Designing a Minibinder for a Treponema phagedenis Chemotaxis Protein

A long helical surface poses a chemical problem: a binder must cover its greasy leucines and isoleucines while accommodating the polar and charged groups between them. Here that surface belongs to a methyl-accepting chemotaxis protein from Treponema phagedenis, and the binder is a 77-residue pair of helices. All structures and all shifts in binding described here come from computation, not from measurement.

Target sequence: MSYKLSKKSEGLLQASSIIQNIASQTNLLAMNASIEAAHAGDSGKGFAVVAGEIRKLANETTIHGMEIAKILKETSEIINALKDSGKMAEQVFGSVFNLTNRFSTGKSYYAGNTRTEQT

Starting binder: MSPSEPEESEEEEAEEEEERVEEAAEMLIRFLKIDIKALKALTSATKNPKEKKKAQKLIKALEKLLERAEATRKKSH

Folding the sequences together gives this model.
Amino acid sequence: MSYKLSKKSEGLLQASSIIQNIASQTNLLAMNASIEAAHAGDSGKGFAVVAGEIRKLANETTIHGMEIAKILKETSEIINALKDSGKMAEQVFGSVFNLTNRFSTGKSYYAGNTRTEQT
Amino acid sequence: MSPSEPEESEEEEAEEEEERVEEAAEMLIRFLKIDIKALKALTSATKNPKEKKKAQKLIKALEKLLERAEATRKKSH
């Protein structure tokens, strides 16, 4: 689960970066379209409206692409923390086991099932 | 069984993150479709062949990216 989710998140993060780049290029194309529309005068009025809307949508895509990237980056951090927690629990268990051996077997293990008590 | 709780808690947290990833995929798909629609409108309206060709290239790139994002959402296969 964790590996598959991490790979999915990485793929979406890459896609978010690509869409932000393409949205930037779309904004530039829309600006060029606005210039052409201005040169066309009355013949370019419909085109000018389309160019303006495209530029607005490109800006929105950039903003939301950044939002998507933030979500996915936060998710990757949480996934990594989950992995580290599993590894840390393993290390803590080993450390406590070593301490238990030094003092005797009185302290049993968390895993324990229980850990009911050990004599 | 003293806690199986750490394991269940991790699974619940992982499930929450999976939902966040699915939400991000849906947002990405929505904005891919918007940008594709915008670029298609540009290619229909522009008289500049250089700009039309650039927009068509970006449309193809976005369509490929949309296909990937849709597959991620559906868990295709």
């Amino acid at each position: 689960m964790s590996y598959k989710l991490s790979k999915k998140s990485e793929g979406l993060l890459q896609a978010s970066s690509i869409i932000q780049n393409i949205a930037s290029q779309t904004n530039l194309l829309a600006m060029n379209a606005s210039i052409e529309a201005a040169h066309a005068g009355d013949s370019g009025k419909g085109f000018a409206v389309v160019a303006g809307e495209i530029r607005k949508l490109a800006n929105e895509t950039t903003i939301h692409g950044m939002e998507i990237a933030k979500i996915l980056k936060e998710t990757s951090e949480i996934i990594n923390a989950l992995k580290d927690s599993g590894k840390m629990a393993e290390q803590v268990f080993g450390s406590v086991f070593n301490l238990t051996n030094r003092f005797s077997t009185g302290k049993s293990y968390y895993a324990g099932n229980t850990r009911t008590e050990q004599t | 069984m003293s806690p199986s709780e750490p394991e269940e808690s991790e699974e619940e947290e992982a499930e929450e993150e999976e939902e966040r990833v699915e939400e991000a995929a849906e947002m990405l798909i929505r904005f891919l479709k918007i940008d594709i629609k915008a670029l298609k409108a540009l290619t229909s309206a522009t008289k500049n062949p250089k700009e039309k060709k650039k927009a068509q290239k970006l449309i193809k790139a976005l369509e490929k990216l949309l296909e990937r994002a849709e597959a991620t959402r559906k868990k295709s296969h």

Target residues are marked as such, and all others belong to the binder. Each mutant is made from, and compared with, the best design so far.

1. Q: What does Arg20Leu do in the first helix? A: It is expected to hurt badly. Arg20 forms a salt bridge with target Glu74, which leucine cannot replace. The mutant has no reliably modelled position on the target, so blaming the lost charge pair is an inference.

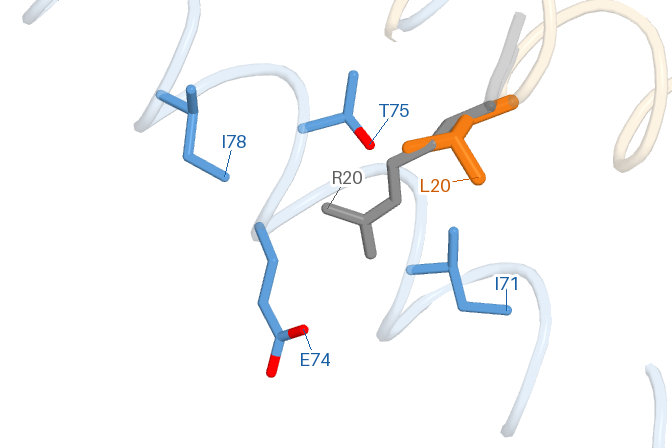
Arg20Leu near target Glu74 and Thr75, with the old side chain gray, the new one orange and target residues blue. Only one of the repeated predictions is pictured each time, with dashes for its possible hydrogen bonds; some don't hold up in repeat predictions, and the text doesn't count them.

2. Q: How do Ala38Trp and Leu58Asn fare together? A: They are predicted to destabilize the complex greatly. Ala38 rests on target Ile54, and Leu58, in the second helix, on target Ile22 and Gln25. No dependable arrangement emerges; tryptophan's bulk, asparagine's polarity or both could be responsible.

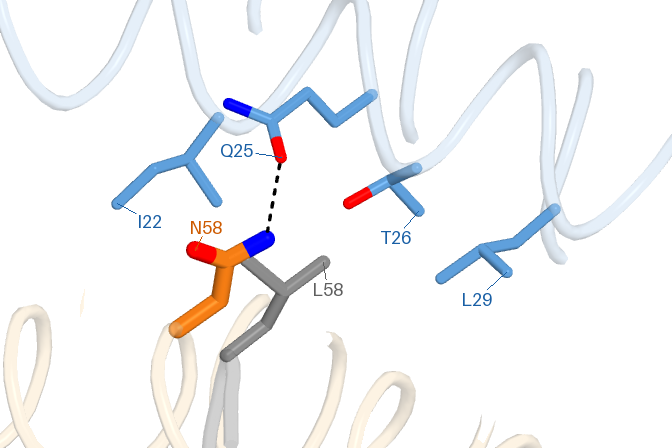
Leu58Asn beside target Ile22 and Gln25.

3. Q: What follows from Glu17Asp with Leu62Ala? A: The mutant is inferior by the score. Glu17 hydrogen-bonds to target Thr75 and lies against target Ile78, while Leu62 covers target Ile22. Either shorter side chain might fail to reach, though the new contacts are uncertain.

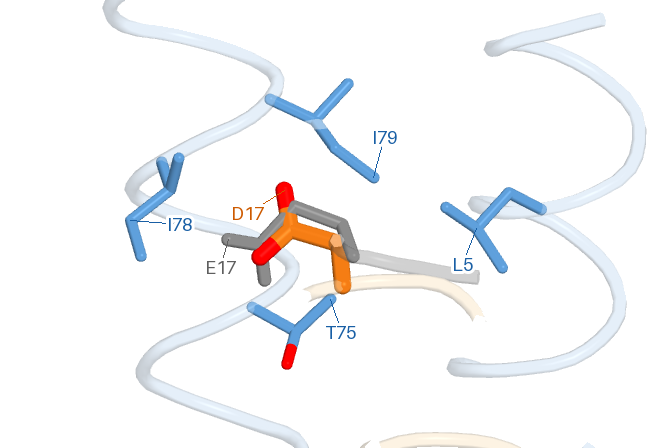
Glu17Asp near target Thr75 and Ile78.

4. Q: What about Ser2Thr, in the binder's opening loop? A: Predicted binding stays about level. Neither residue keeps a contact with the target. Glu17 gains packing against target Thr75 without evident benefit, and the starting design stays.

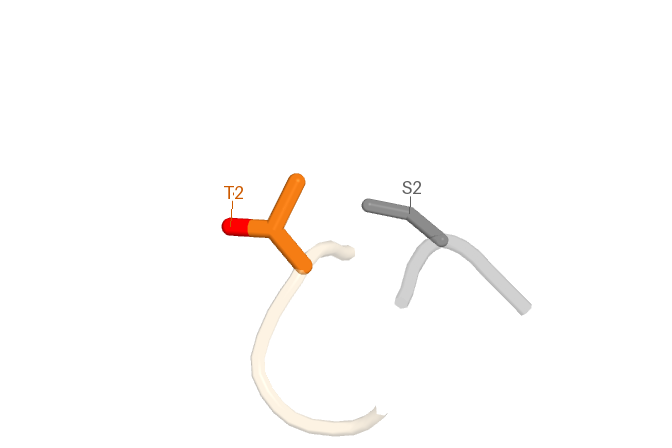
Ser2Thr, with the old binder overlaid on the new pose and no target residue near enough to draw.

5. Q: How does Ile34Val with Leu58Gly compare? A: The pair is expected to hurt. Ile34 meets target Leu57, and valine offers less surface. Glycine removes the side chain covering target Ile22 and Gln25 and may loosen the helix. The binder's placement is unresolved, and neither change can be singled out.

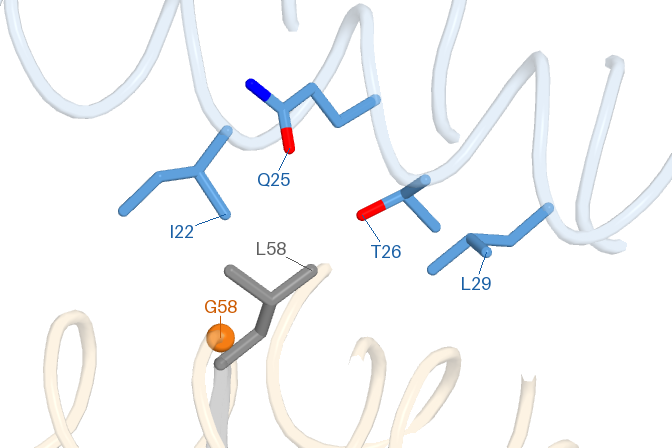
Leu58Gly beside target Ile22 and Gln25.

6. Q: What does Ala38Asn do alone? A: It is predicted to destabilize the complex. Alanine's methyl group sits against target Ile54. A larger, polar amide probably suits that greasy spot poorly, although no trustworthy structure confirms this.

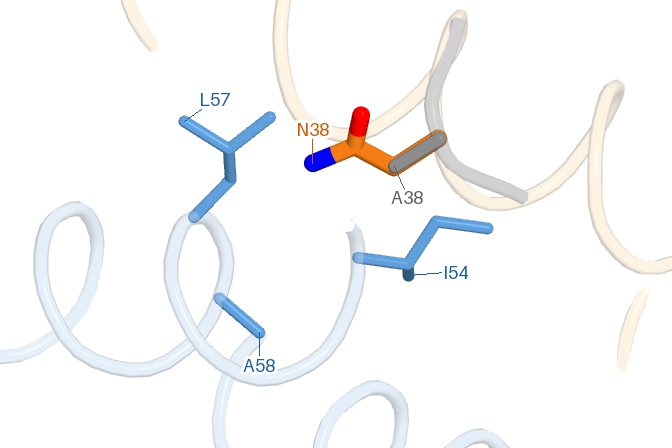
Ala38Asn facing target Ile54, Leu57 and Ala58.

7. Q: What comes of Leu39Met plus Ala55Met? A: By the score, this mutant is inferior. Leu39 leans on target Thr26, and Ala55 only grazes target Leu29. Two long, flexible methionines may fit awkwardly here, but the modelled complex is too uncertain to tell.

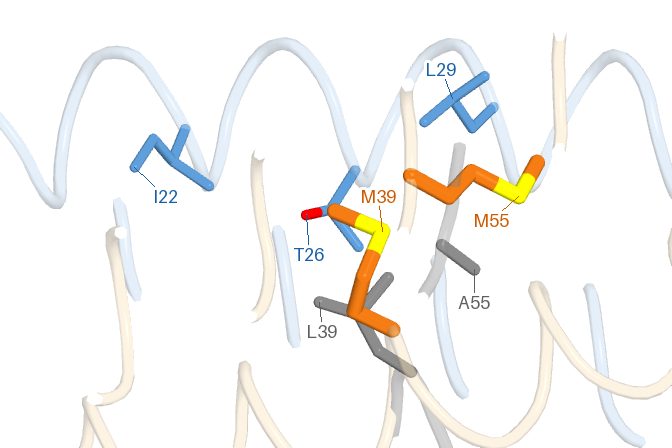
Leu39Met and Ala55Met near target Ile22, Thr26 and Leu29.

8. Q: How does Ala14Glu, early in the first helix, perform? A: It is expected to help, and is carried forward. Ala14 brushes target Leu5 and Leu82; glutamate also reaches target Met1 and Ser2, just as lightly. An acid may suit the start of the target's helix, but such faint contacts explain little. Meanwhile, Glu13 loses its packing with target Leu82, and Glu51 with target Leu29.

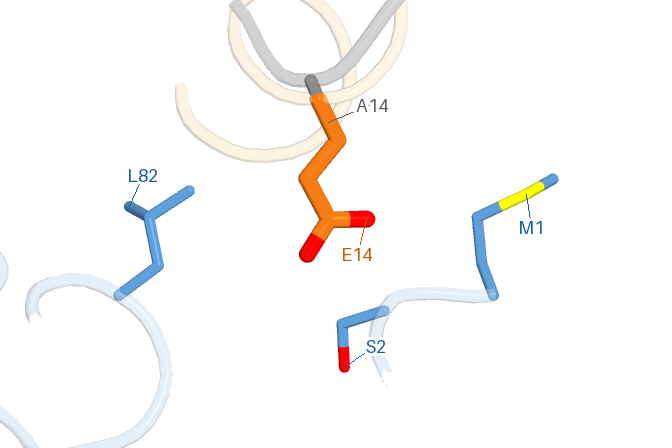
Ala14Glu near target Met1, Ser2 and Leu82.

9. Q: What is the effect of Leu39Asn? A: It is predicted to stabilize the complex greatly, and joins the best design so far. Leucine simply rests against target Thr26, whereas asparagine keeps that contact and adds a hydrogen bond. Giving the threonine a polar partner is the likely reason. Elsewhere, Glu51 gains packing against target Asn32.

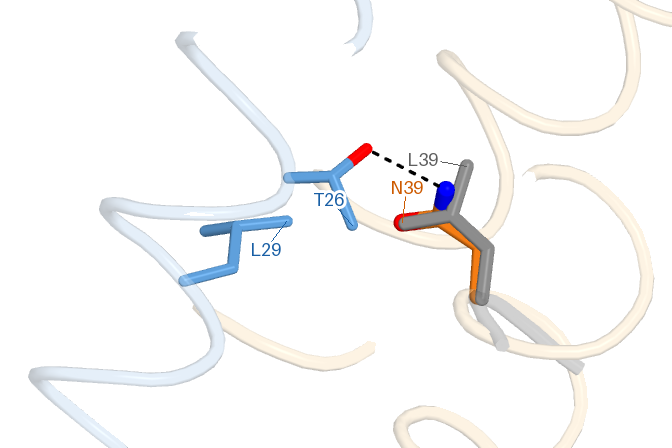
Leu39Asn beside target Thr26 and Leu29.

10. Q: What do Lys54Ser and Thr72Ile do in the second helix? A: The mutant is superior by the score, and both changes are kept. Ser54 touches target Leu29 as lysine does. Ile72 retains target Lys8 and Leu12 and adds target Gly11, plausibly covering the space that glycine leaves open, though neither change is tested alone. Glu51 loses its hydrogen bond to target Asn32 and now lies near the like-charged target Glu36, which loses a backbone hydrogen bond with binder Lys47.

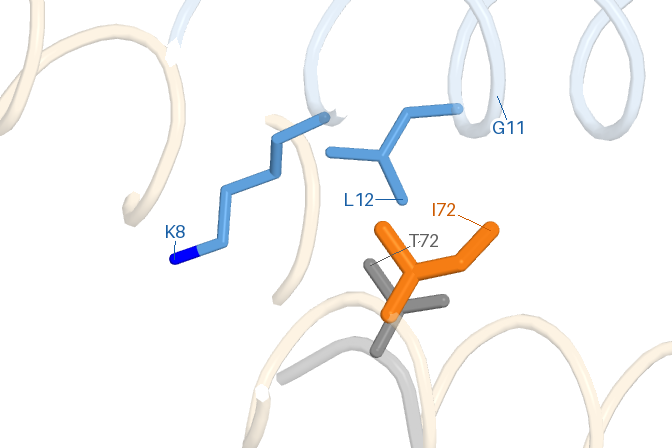
Thr72Ile against target Lys8, Gly11 and Leu12.

11. Q: How does Glu51Ile compare? A: It is expected neither to help nor to hurt, and is not kept. Glu51 touches target Ala33 and hydrogen-bonds to its backbone, but sits near target Glu36. Isoleucine instead packs against target Leu29, Asn32 and Ala33. Added packing and relief from repulsion may offset the lost bond.

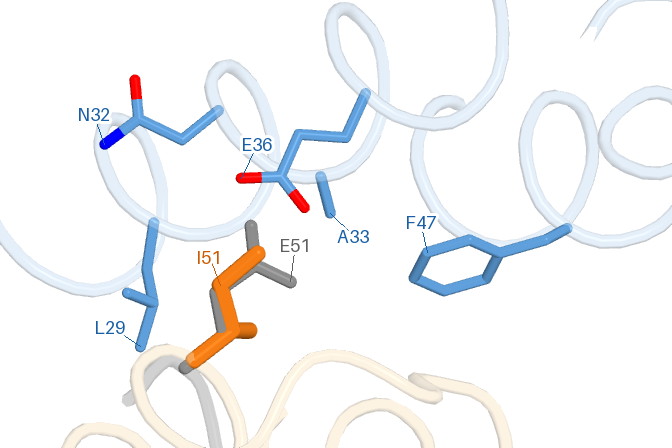
Glu51Ile among target Leu29, Asn32, Ala33 and Glu36.

12. Q: What happens with Glu18Gln and Ala45Glu? A: The score hardly moves, and neither is adopted. Position 18 still meets target Leu5, and position 45 target Phe47, suggesting some tolerance at both. Lys47 regains its backbone hydrogen bond with target Glu36, to no clear advantage.

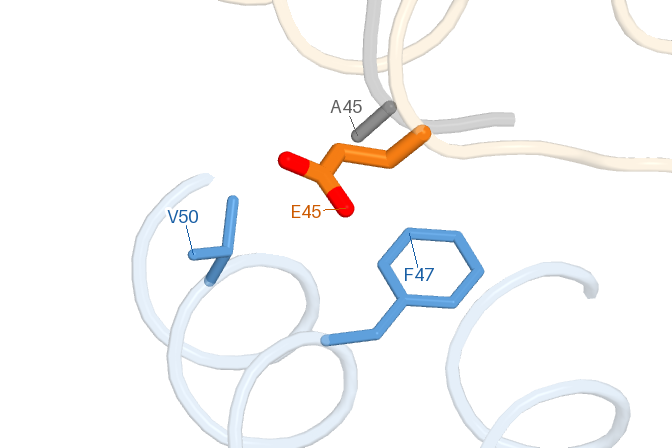
Ala45Glu near target Phe47 and Val50.

13. Q: What does Ile72Leu do? A: Predicted stability is essentially unchanged, so Ile72 stays. Leucine gives up target Lys8 but holds target Gly11 and Leu12, which suggests that either hydrophobic shape serves.

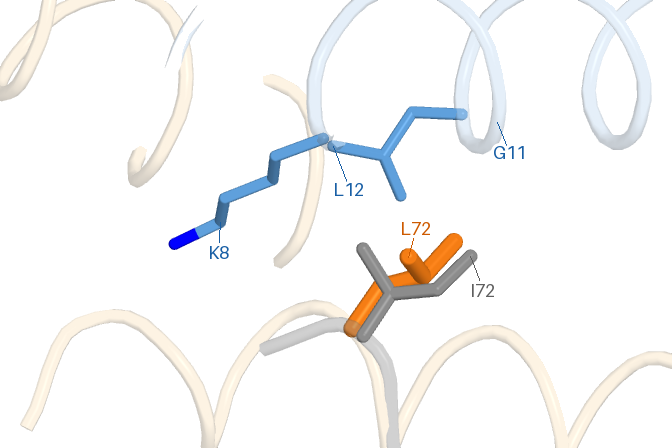
Ile72Leu against target Lys8, Gly11 and Leu12.

14. Q: How does Ser2Asp fare? A: It is comparable by the score and is not retained. Aspartate, like serine, finds no lasting partner on the target from this loop.

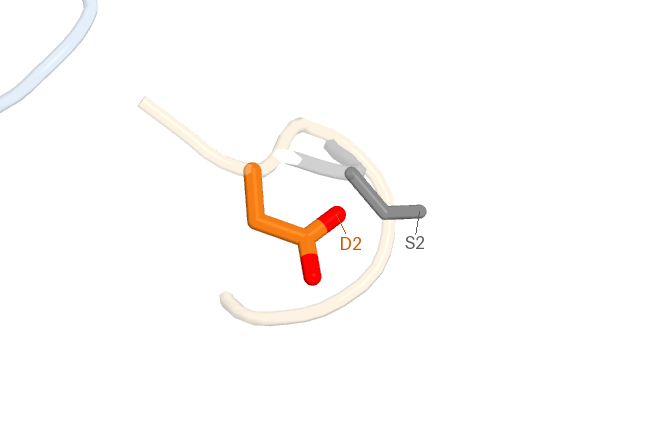
Ser2Asp, with no target residue near enough to draw.

15. Q: What if Ser2Asp is combined with Val21Leu? A: The combination is expected to hurt severely. Val21 nestles among target Leu5, Lys8 and Thr75; leucine adds target Ser9 and Leu12. However, Glu14 now packs against target Leu5 and loses the packing and backbone hydrogen bond it has with target Ser2 in the best design so far. Since Ser2Asp alone is neutral, leucine's extra bulk is the likely cause.

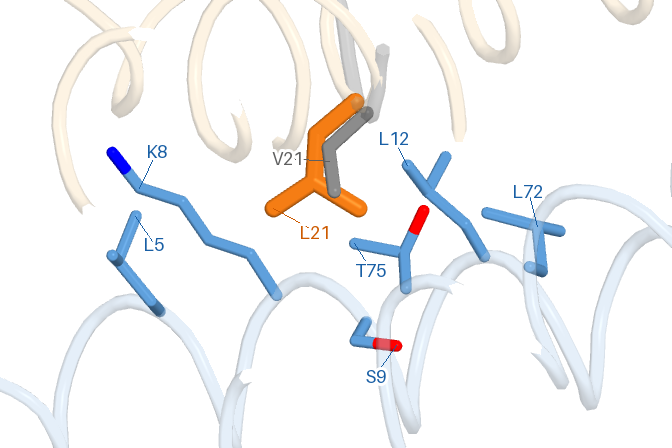
Val21Leu among target Leu5, Lys8, Ser9, Leu12 and Thr75.

16. Q: And Val21Leu with Glu51Ile? A: This pairing is predicted to destabilize the complex. Leu21 gains target Ser9 and Leu12 but drops target Lys8, while Ile51 lies against target Asn32 and Ala33 without glutamate's hydrogen bond. Glu14 again lets go of target Ser2. Glu51Ile alone is neutral, which points to Leu21.

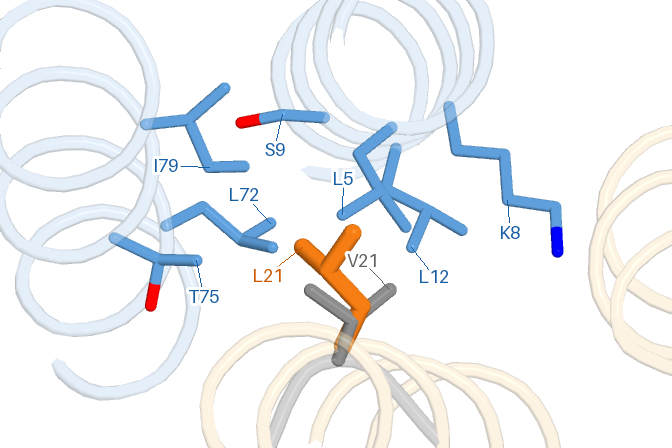
Val21Leu near target Leu5, Ser9, Leu12 and Thr75.

17. Q: What results from Val21Leu with Thr46Ser? A: The result is inferior by the score. Loop position 46 keeps touching target Phe47, and Leu21 again reaches target Ser9 and Leu12. Hydrogen bonds from Glu14 to target Ser2 and from Glu17 to target Thr75 disappear. All three Leu21 mutants fit the idea that a larger side chain unseats its neighbours.

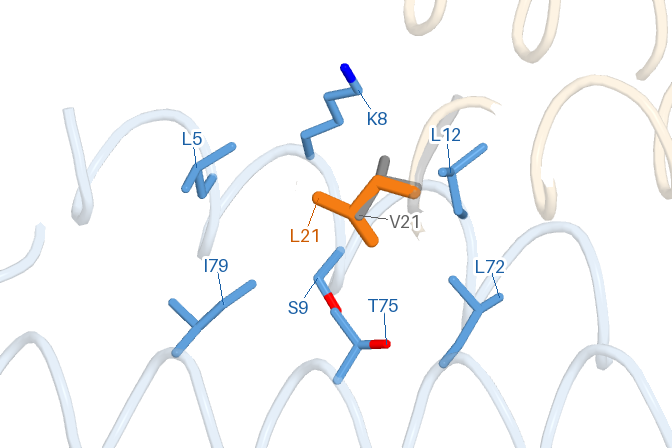
Val21Leu surrounded by target Leu5, Lys8, Ser9, Leu12 and Thr75.

18. Q: What does the charge reversal Glu51Lys do? A: It is expected to hurt. Lysine forms a salt bridge with target Glu36 and touches target Asn32, but abandons target Ala33. Both glutamate and isoleucine contact that alanine, so covering it may matter more than pairing charges.

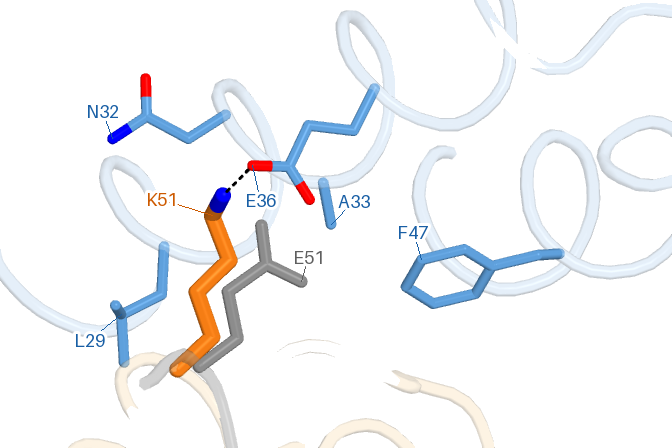
Glu51Lys near target Asn32, Ala33 and Glu36.

The best design overall is mutant 10, which carries Ala14Glu, Leu39Asn, Lys54Ser and Thr72Ile and is far superior to the start by the score.

Final binder: MSPSEPEESEEEEEEEEEERVEEAAEMLIRFLKIDIKANKALTSATKNPKEKKSAQKLIKALEKLLERAEAIRKKSH

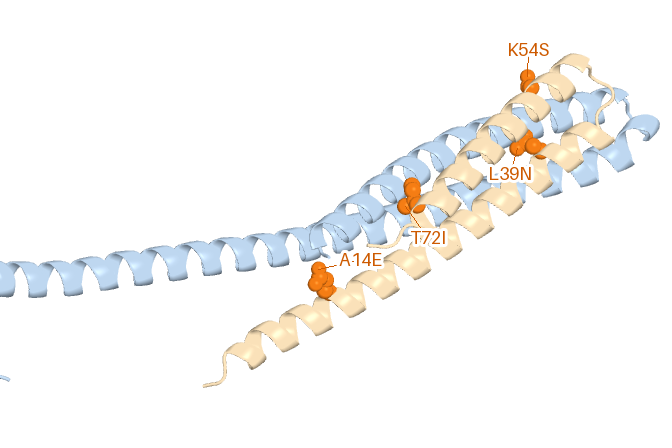
The final complex, with the target pale blue, the binder pale orange and the changed side chains as orange spheres.

For this target, the predictions favor a long hydrophobic face with well-placed polar partners. In the modelled complex, Val21, Leu28, Phe31, Ile34, Ala38 and Leu42 supply much of that face on the first helix, and Leu58, Leu62 and Leu65 on the second. Isoleucine or leucine at 72, accompanied by Ser54, covers target Gly11 and Leu12.

The clearest polar preference is Asn39, which joins Asp35 in hydrogen-bonding to target Thr26. The predictions also favor Glu14 near the start of the target chain and Arg20 opposite target Glu74, and they are consistent with keeping Glu17 beside target Thr75.

They argue against leucine at 21, asparagine at 38 and lysine at 51. Tryptophan at 38 and trimming the hydrophobic residues at 34, 58 and 62 also look risky, though these appear only in paired changes. An extra contact or salt bridge is no guarantee of better predicted binding when it costs contacts already in place.